The target was the ArnR1-like winged helix-turn-helix domain-containing protein.

Target sequence: MVLVKHYRSRIRIYFEILETIRLEGRAPPTHILYRANLSHERLQRYLAELKQVGAIEELVEDGRRWYRLTAKGANLLAALRRVIEFMEALGLPC

Starting antibody Fv (heavy chain H: and light chain L:, each numbered sequentially): VH: EVQLVESGGGLVQPGGSLRLSCAASGFTFSDYVYHWVRQSPGKGLEWVARILVDIGYTRYADSVKGRFTISADTSKNTAYLQMNSLRAEDTAIYYCSRPDIKNGSTMDYWGQGTLVTVSS VL: DIQMTQSPILLSASVGDRVTITCRASQDDEIDVAWYQQRTNGSPRLLIYSSKKLQSGVPSRFSGSRSGTDFTLTISSLQPEDIADYYCQQNDDLPPTFGAGTKVEIK

This is the structural model for those sequences.
Amino acid sequence: MVLVKHYRSRIRIYFEILETIRLEGRAPPTHILYRANLSHERLQRYLAELKQVGAIEELVEDGRRWYRLTAKGANLLAALRRVIEFMEALGLPC
Amino acid sequence: EVQLVESGGGLVQPGGSLRLSCAASGFTFSDYVYHWVRQSPGKGLEWVARILVDIGYTRYADSVKGRFTISADTSKNTAYLQMNSLRAEDTAIYYCSRPDIKNGSTMDYWGQGTLVTVSS
Amino acid sequence: DIQMTQSPILLSASVGDRVTITCRASQDDEIDVAWYQQRTNGSPRLLIYSSKKLQSGVPSRFSGSRSGTDFTLTISSLQPEDIADYYCQQNDDLPPTFGAGTKVEIK
């Protein structure tokens, strides 16, 4: 199989968003955008999806938005990490 | 008003070093990411490095890793590009740039550029 | 790296013409592009972001569109001040990459 280097999978994008939030405890959208390397439009879509399924929650304090993991989000992150680690160990793209 | 002013360009020999500065004004400096983008004759635009200032998170193009260091001094509202082990192919106009909104990813504001010439 | 293949390299047109510049991403249809204008001796100026959205202060004769991995900048009625180089750019995967540019001139 010829691997073509280009975009990250959706699974990896979800992982990188959730991992950013975990590392910081709660993260503003700016940190997520640049640490997960996303455009503004794509970030808004992924955050809406993760919020809708209950993996993250949005906090608004002093006019600033923050995101933190829920318990479901922490479980999702752990599952995604395992999948990604297996894929990488096998040399498969993810 | 948003202003970005690059400085520090000049003529340097291969293997030499140079530090570029991007002085920022008109906004809260630490709220943004800053990019260095270079433009060489005939090649167009090439991204070089970025820094997310408030946490010091840096990323580099492969062509400059290990030779260039991006940094910021919040007390001076200035981003820097330290360029070491310069090569002829690093000859370019160097721009600094930042996005228009805090959580945007575009390069909305650009300085006037500073020319770096690497020639023996 | 995502390669942005821009065409044409040179575009000669008359004032009032509709002109179209195309940029193709090497693969993956989940990216968006930005379009920049650069006049002689000037710095890049953002025209279009998120493939289709007009930046504030940019004339409405500029528009962007997307079809799969093909992205298009259109100037509906070319004006003399539109003589410039134009670049597409993606910033959805690292490193950010630019097209090679299109020089627009008046014939």

All structures and changes in binding described here were predicted, not measured.

Round 1 tried H:I55Y, and predicted affinity fell. In CDR-H2, H:I55 had only grazed the target's E24, H31 and R35. The tyrosine variant could not be placed reliably on the target, so its contacts offered no explanation.

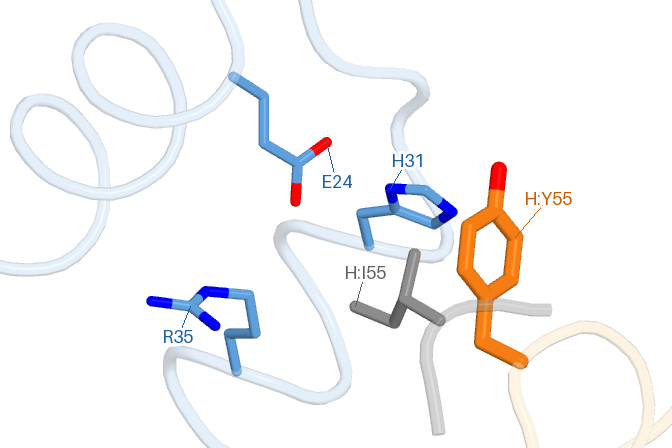
H:I55Y near target E24, H31 and R35, with the old side chain gray, the new one orange and target residues blue. Throughout, dashed lines are the polar contacts of just the one model drawn; some don't hold up in repeat predictions, and the text doesn't count them.

Round 2 made H:I55K, and predicted binding was weaker. A lysine might have paired with E24 or been repelled by R35, but no dependable binding mode emerged to show either.

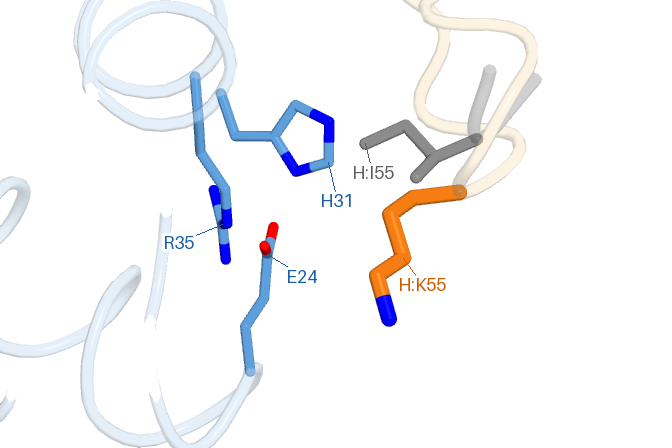
H:I55K with target E24, H31 and R35.

Round 3 combined H:V33P, H:I55Y and H:S105V, and predicted affinity fell. H:V33 in CDR-H1 had rested against target Y34, while H:S105 in CDR-H3 had lightly brushed L33, Y34 and the stretch from L38 to H40. The new complex was uncertain, and no single swap could be blamed.

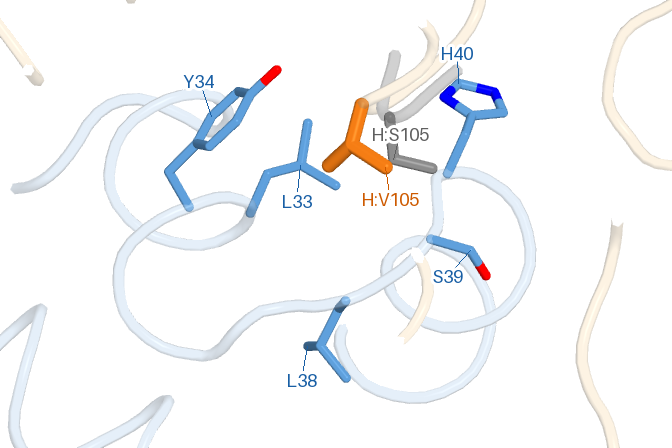
H:S105V with target L33, Y34, L38, S39 and H40.

With H:I101F in round 4, predicted binding hardly changed. This CDR-H3 isoleucine had just reached target H40, whereas the larger phenylalanine lay against T30 and Y34. Elsewhere, H:D54 lost its packing against H31, L:D28 its packing against Y7, and L:E30 its salt bridge to R42. Gains and losses may have cancelled, and the starting design remained the running best.

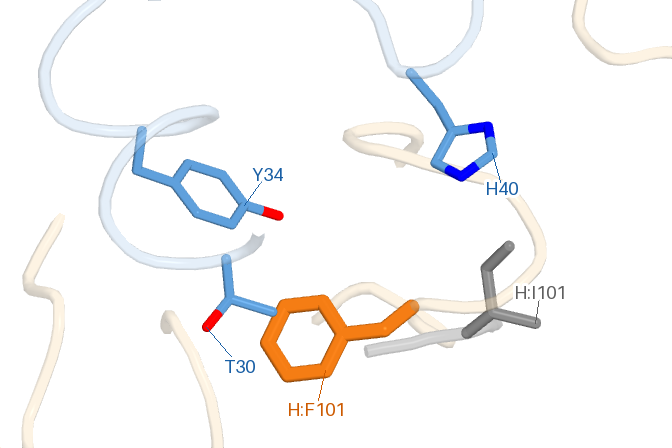
H:I101F with target T30, Y34 and H40.

Round 5 brought together H:V33P, H:D54E, H:N103T and L:P95T, and predicted binding weakened. H:V33 had contacted Y34, and H:D54 had hydrogen-bonded to H31. H:N103 had only skimmed H40, and L:P95 had no lasting partner on the target. Without a trustworthy model of the complex, the cause stayed unclear.

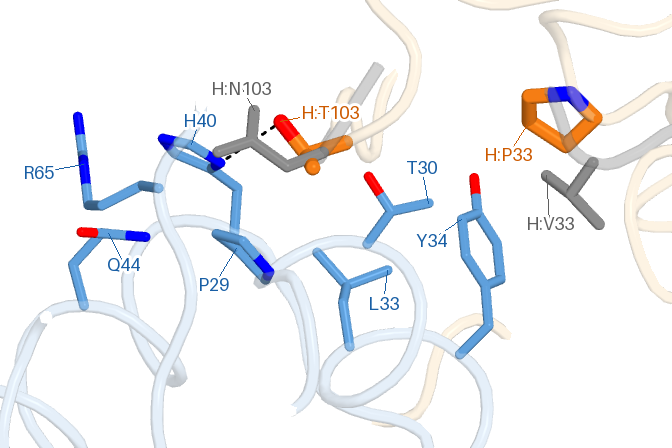
H:N103T and H:V33P with nearby target residues, including T30, L33, Y34 and H40.

Round 6 introduced H:D54R, L:D32E and L:D92V, and predicted affinity rose. H:R54 still lay against H31, though this model lacked the aspartate's hydrogen bond. In CDR-L1, L:D32 had scarcely met E41, but the longer glutamate hydrogen-bonded to S39 and packed against R42. In CDR-L3, L:V92 kept the packing against R42 while giving up the aspartate's salt bridge and hydrogen bonds to S39 and R42.

Elsewhere, H:Y32 and H:P99 closed onto Y34, H:L52 moved from H31 to R35, and L:D28 and L:E30 each shed a contact. L:E32 may have taken over part of the role of L:D92, but the swaps were not tested separately. All three entered the running best.

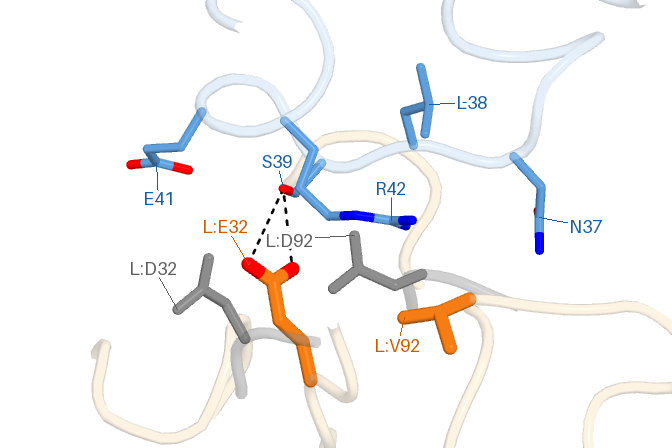
L:D92V and L:D32E with target N37, L38, S39, E41 and R42.

Round 7 retried H:I55Y on this new background, and predicted binding was stronger. Where isoleucine had grazed E24 and R35, tyrosine packed against E24 and hydrogen-bonded to it, as a long ring tipped with a hydroxyl can. The backbone of H:I101 also gained a hydrogen bond to Y34. Since the same swap had lost in round 1, its benefit apparently depended on changes made in round 6. It was kept.

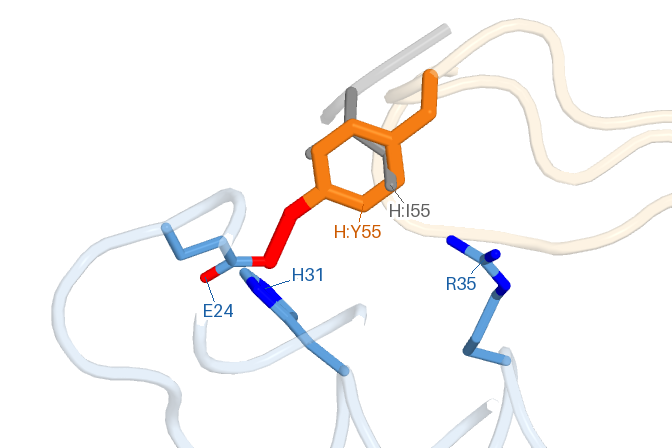
H:I55Y with target E24, H31 and R35.

In round 8, L:P96Y made predicted affinity fall sharply. The CDR-L3 proline had made no persistent target contact, and the variant had no reliable placement. Exchanging proline for tyrosine alters both backbone freedom and bulk, which these surroundings may not have accommodated.

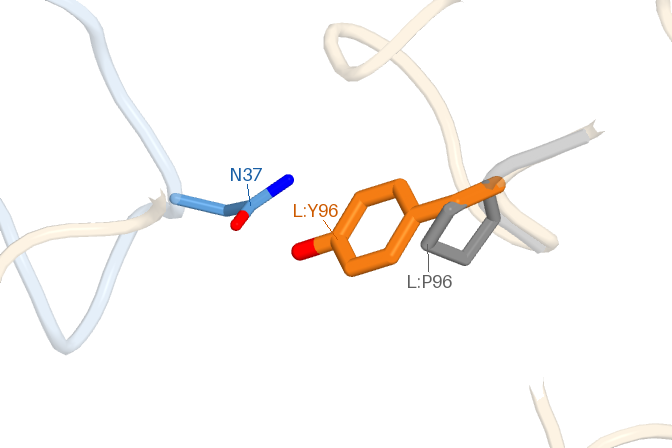
L:P96Y near target N37, with the variant laid onto the earlier design's pose.

Round 9 tested H:S105D, and predicted binding was far weaker. In the running best, H:S105 hydrogen-bonded to the backbones of L33 and L38 and packed against N37. The variant's binding mode was uncertain, but a charge may have been costly in so close a fit, and aspartate cannot donate a hydrogen bond as a serine hydroxyl does.

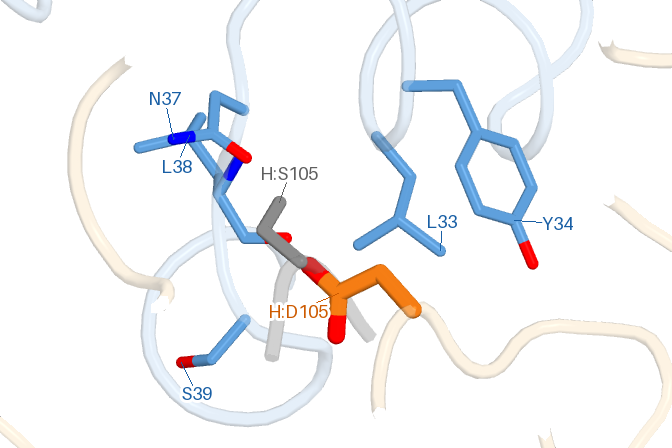
H:S105D with target L33, Y34, N37, L38 and S39.

Round 10 swapped in H:Y57E, and predicted affinity rose. The CDR-H2 tyrosine had leaned on R35. Glutamate instead formed a salt bridge with that arginine, while H:Y55 gained packing against it. R35 thus had both a complementary charge and an aromatic neighbor, a plausible source of the gain. H:E57 joined the running best.

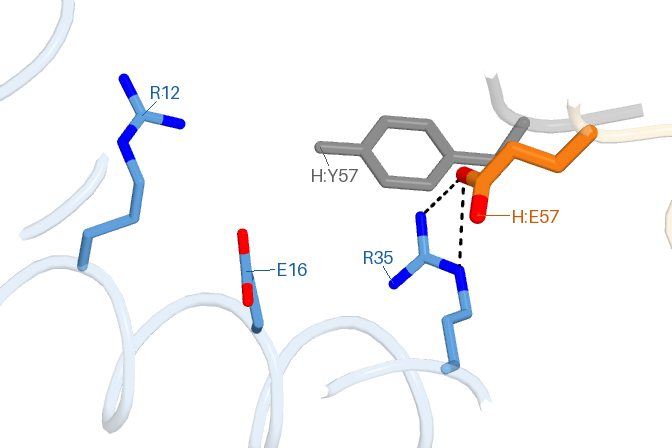
H:Y57E with target R12, E16 and R35.

Round 11 combined H:Y55S, H:N103F, L:E32S and L:V92A, and predicted affinity fell steeply. Three swaps shortened side chains in use: H:Y55 against L23, E24 and R35, L:E32 against S39 and R42, and L:V92 against R42. The fourth added bulk where H:N103 had skimmed H40. Lost reach was a plausible cause, but the complex was uncertain and the effects could not be separated.

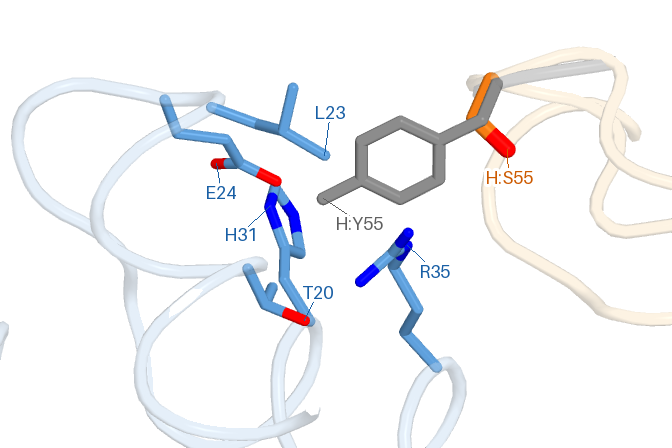
H:Y55S with target T20, L23, E24, H31 and R35, the variant laid onto the earlier design's pose.

H:Y32F, in round 12, left predicted binding about the same. Both rings packed against target Y34, suggesting that the hydroxyl added little at this CDR-H1 position. The running best kept its tyrosine.

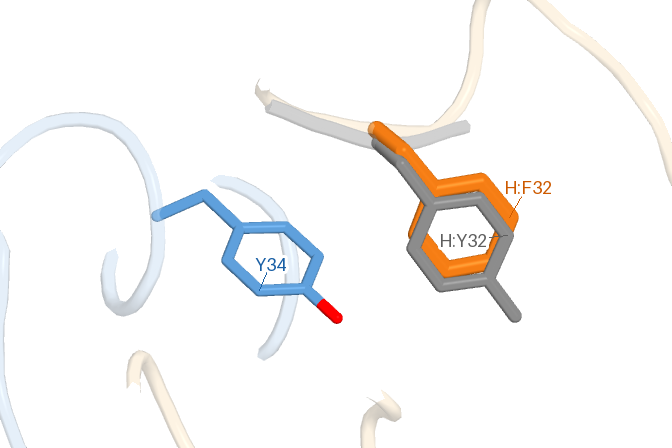
H:Y32F with target Y34.

After L:S50R in round 13, predicted binding was much weaker. The CDR-L2 serine had made only glancing contact with S39. Arginine may have been too large for the site, even with the acidic E41 nearby, but no dependable model showed what happened.

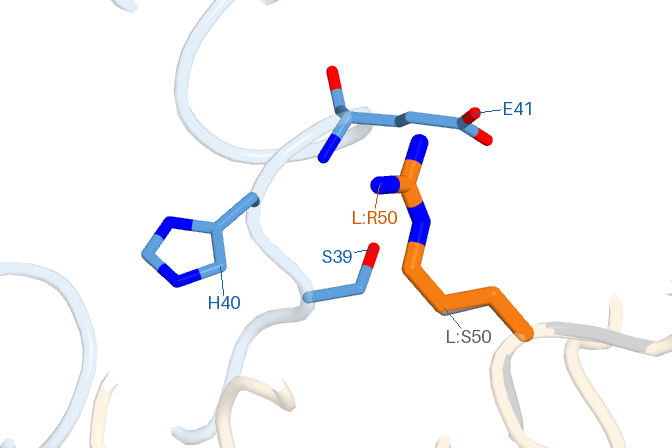
L:S50R with target S39, H40 and E41, the variant laid onto the earlier design's pose.

Round 14 tried H:S105K, and predicted affinity fell markedly. Lysine lost the serine's hydrogen bond to the L33 backbone but packed against L33 and Y34 and hydrogen-bonded to N37 and the L38 backbone. The binder also shifted. H:D31, H:H35 and L:E32 gained contacts, while H:Y32 left Y34, the H:E57 salt bridge to R35 broke, and H:R54 lost a hydrogen bond to H31 that it had acquired by then. Together with round 9, this suggested a site poorly suited to either charge.

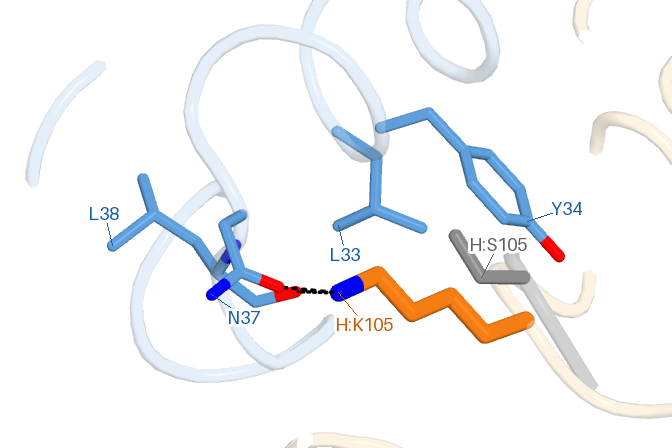
H:S105K with target L33, Y34, N37 and L38, the old binder laid onto the new pose.

Round 15 combined H:V33P, H:S105V, H:M107I and L:P96Y, and predicted binding was stronger. H:P33 packed against Y34 as valine had. H:V105, compact and uncharged, traded the serine's hydrogen bonds for packing against Y34, N37 and L38. Neither H:M107 nor H:I107 made steady target contact. Unlike the proline it replaced, L:Y96 reached N37, packing against it and forming a hydrogen bond. Nearby, L:N91 lost a hydrogen bond to N37, the L:V92 backbone gained one, and L:D93 formed a salt bridge with R8.

L:P96Y had lost badly alone, and H:V33P and H:S105V had appeared in losing combinations. The swaps therefore seemed to depend on their surroundings, and none could take sole credit. All four were kept.

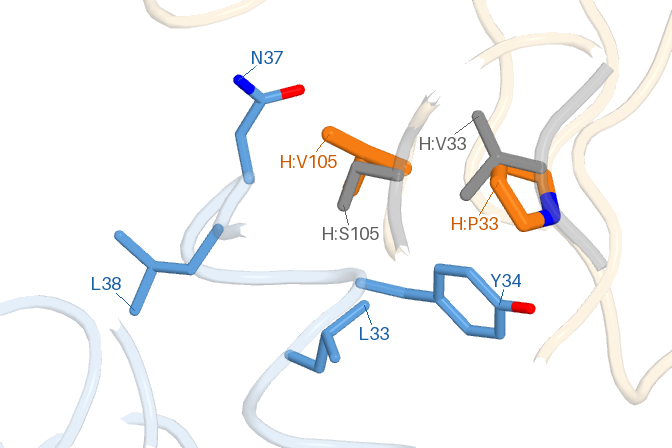
H:S105V and H:V33P with target L33, Y34, N37 and L38.

This design was the best overall, with a confidently modelled interface and far stronger predicted binding than the start. It carried H:V33P, H:D54R, H:I55Y, H:Y57E, H:S105V, H:M107I, L:D32E, L:D92V and L:P96Y.

Final sequences: VH: EVQLVESGGGLVQPGGSLRLSCAASGFTFSDYPYHWVRQSPGKGLEWVARILVRYGETRYADSVKGRFTISADTSKNTAYLQMNSLRAEDTAIYYCSRPDIKNGVTIDYWGQGTLVTVSS VL: DIQMTQSPILLSASVGDRVTITCRASQDDEIEVAWYQQRTNGSPRLLIYSSKKLQSGVPSRFSGSRSGTDFTLTISSLQPEDIADYYCQQNVDLPYTFGAGTKVEIK

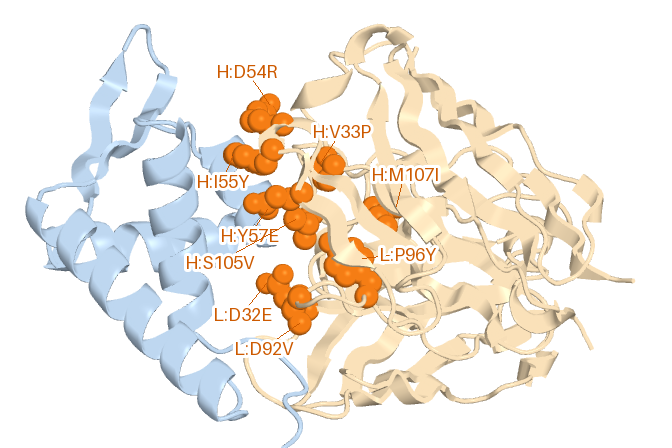
The final complex, with the target pale blue, the binder pale orange and side chains changed from the start as orange spheres.

Against this target, the predictions favored surrounding Y34 with rings and nonpolar side chains: tyrosine or phenylalanine at H:32, along with H:P33, H:P99, H:I101 and a compact, uncharged residue such as valine at H:105. Next door, N37 took hydrogen bonds from L:Y96 and the CDR-L3 backbone. In CDR-H2, H:R54 met H31, and the predictions favored tyrosine at H:55 to reach E24 and glutamate at H:57 to pair with R35.

The light chain mainly supplied complementary charges: L:D93 for R8, L:D29 for R10, L:E30 for R10, R42 and R45, and L:K53 for E41. L:E32 reached S39 and R42, though it sat close to the like-charged E41.

The predictions disfavored either charge at H:105, arginine at L:50, lysine at H:55 in the starting design, and a combination that shortened H:55, L:32 and L:92 while enlarging H:103. They favored the tyrosines at H:55 and L:96 only in the company of other swaps, so neither should be assumed to help on its own.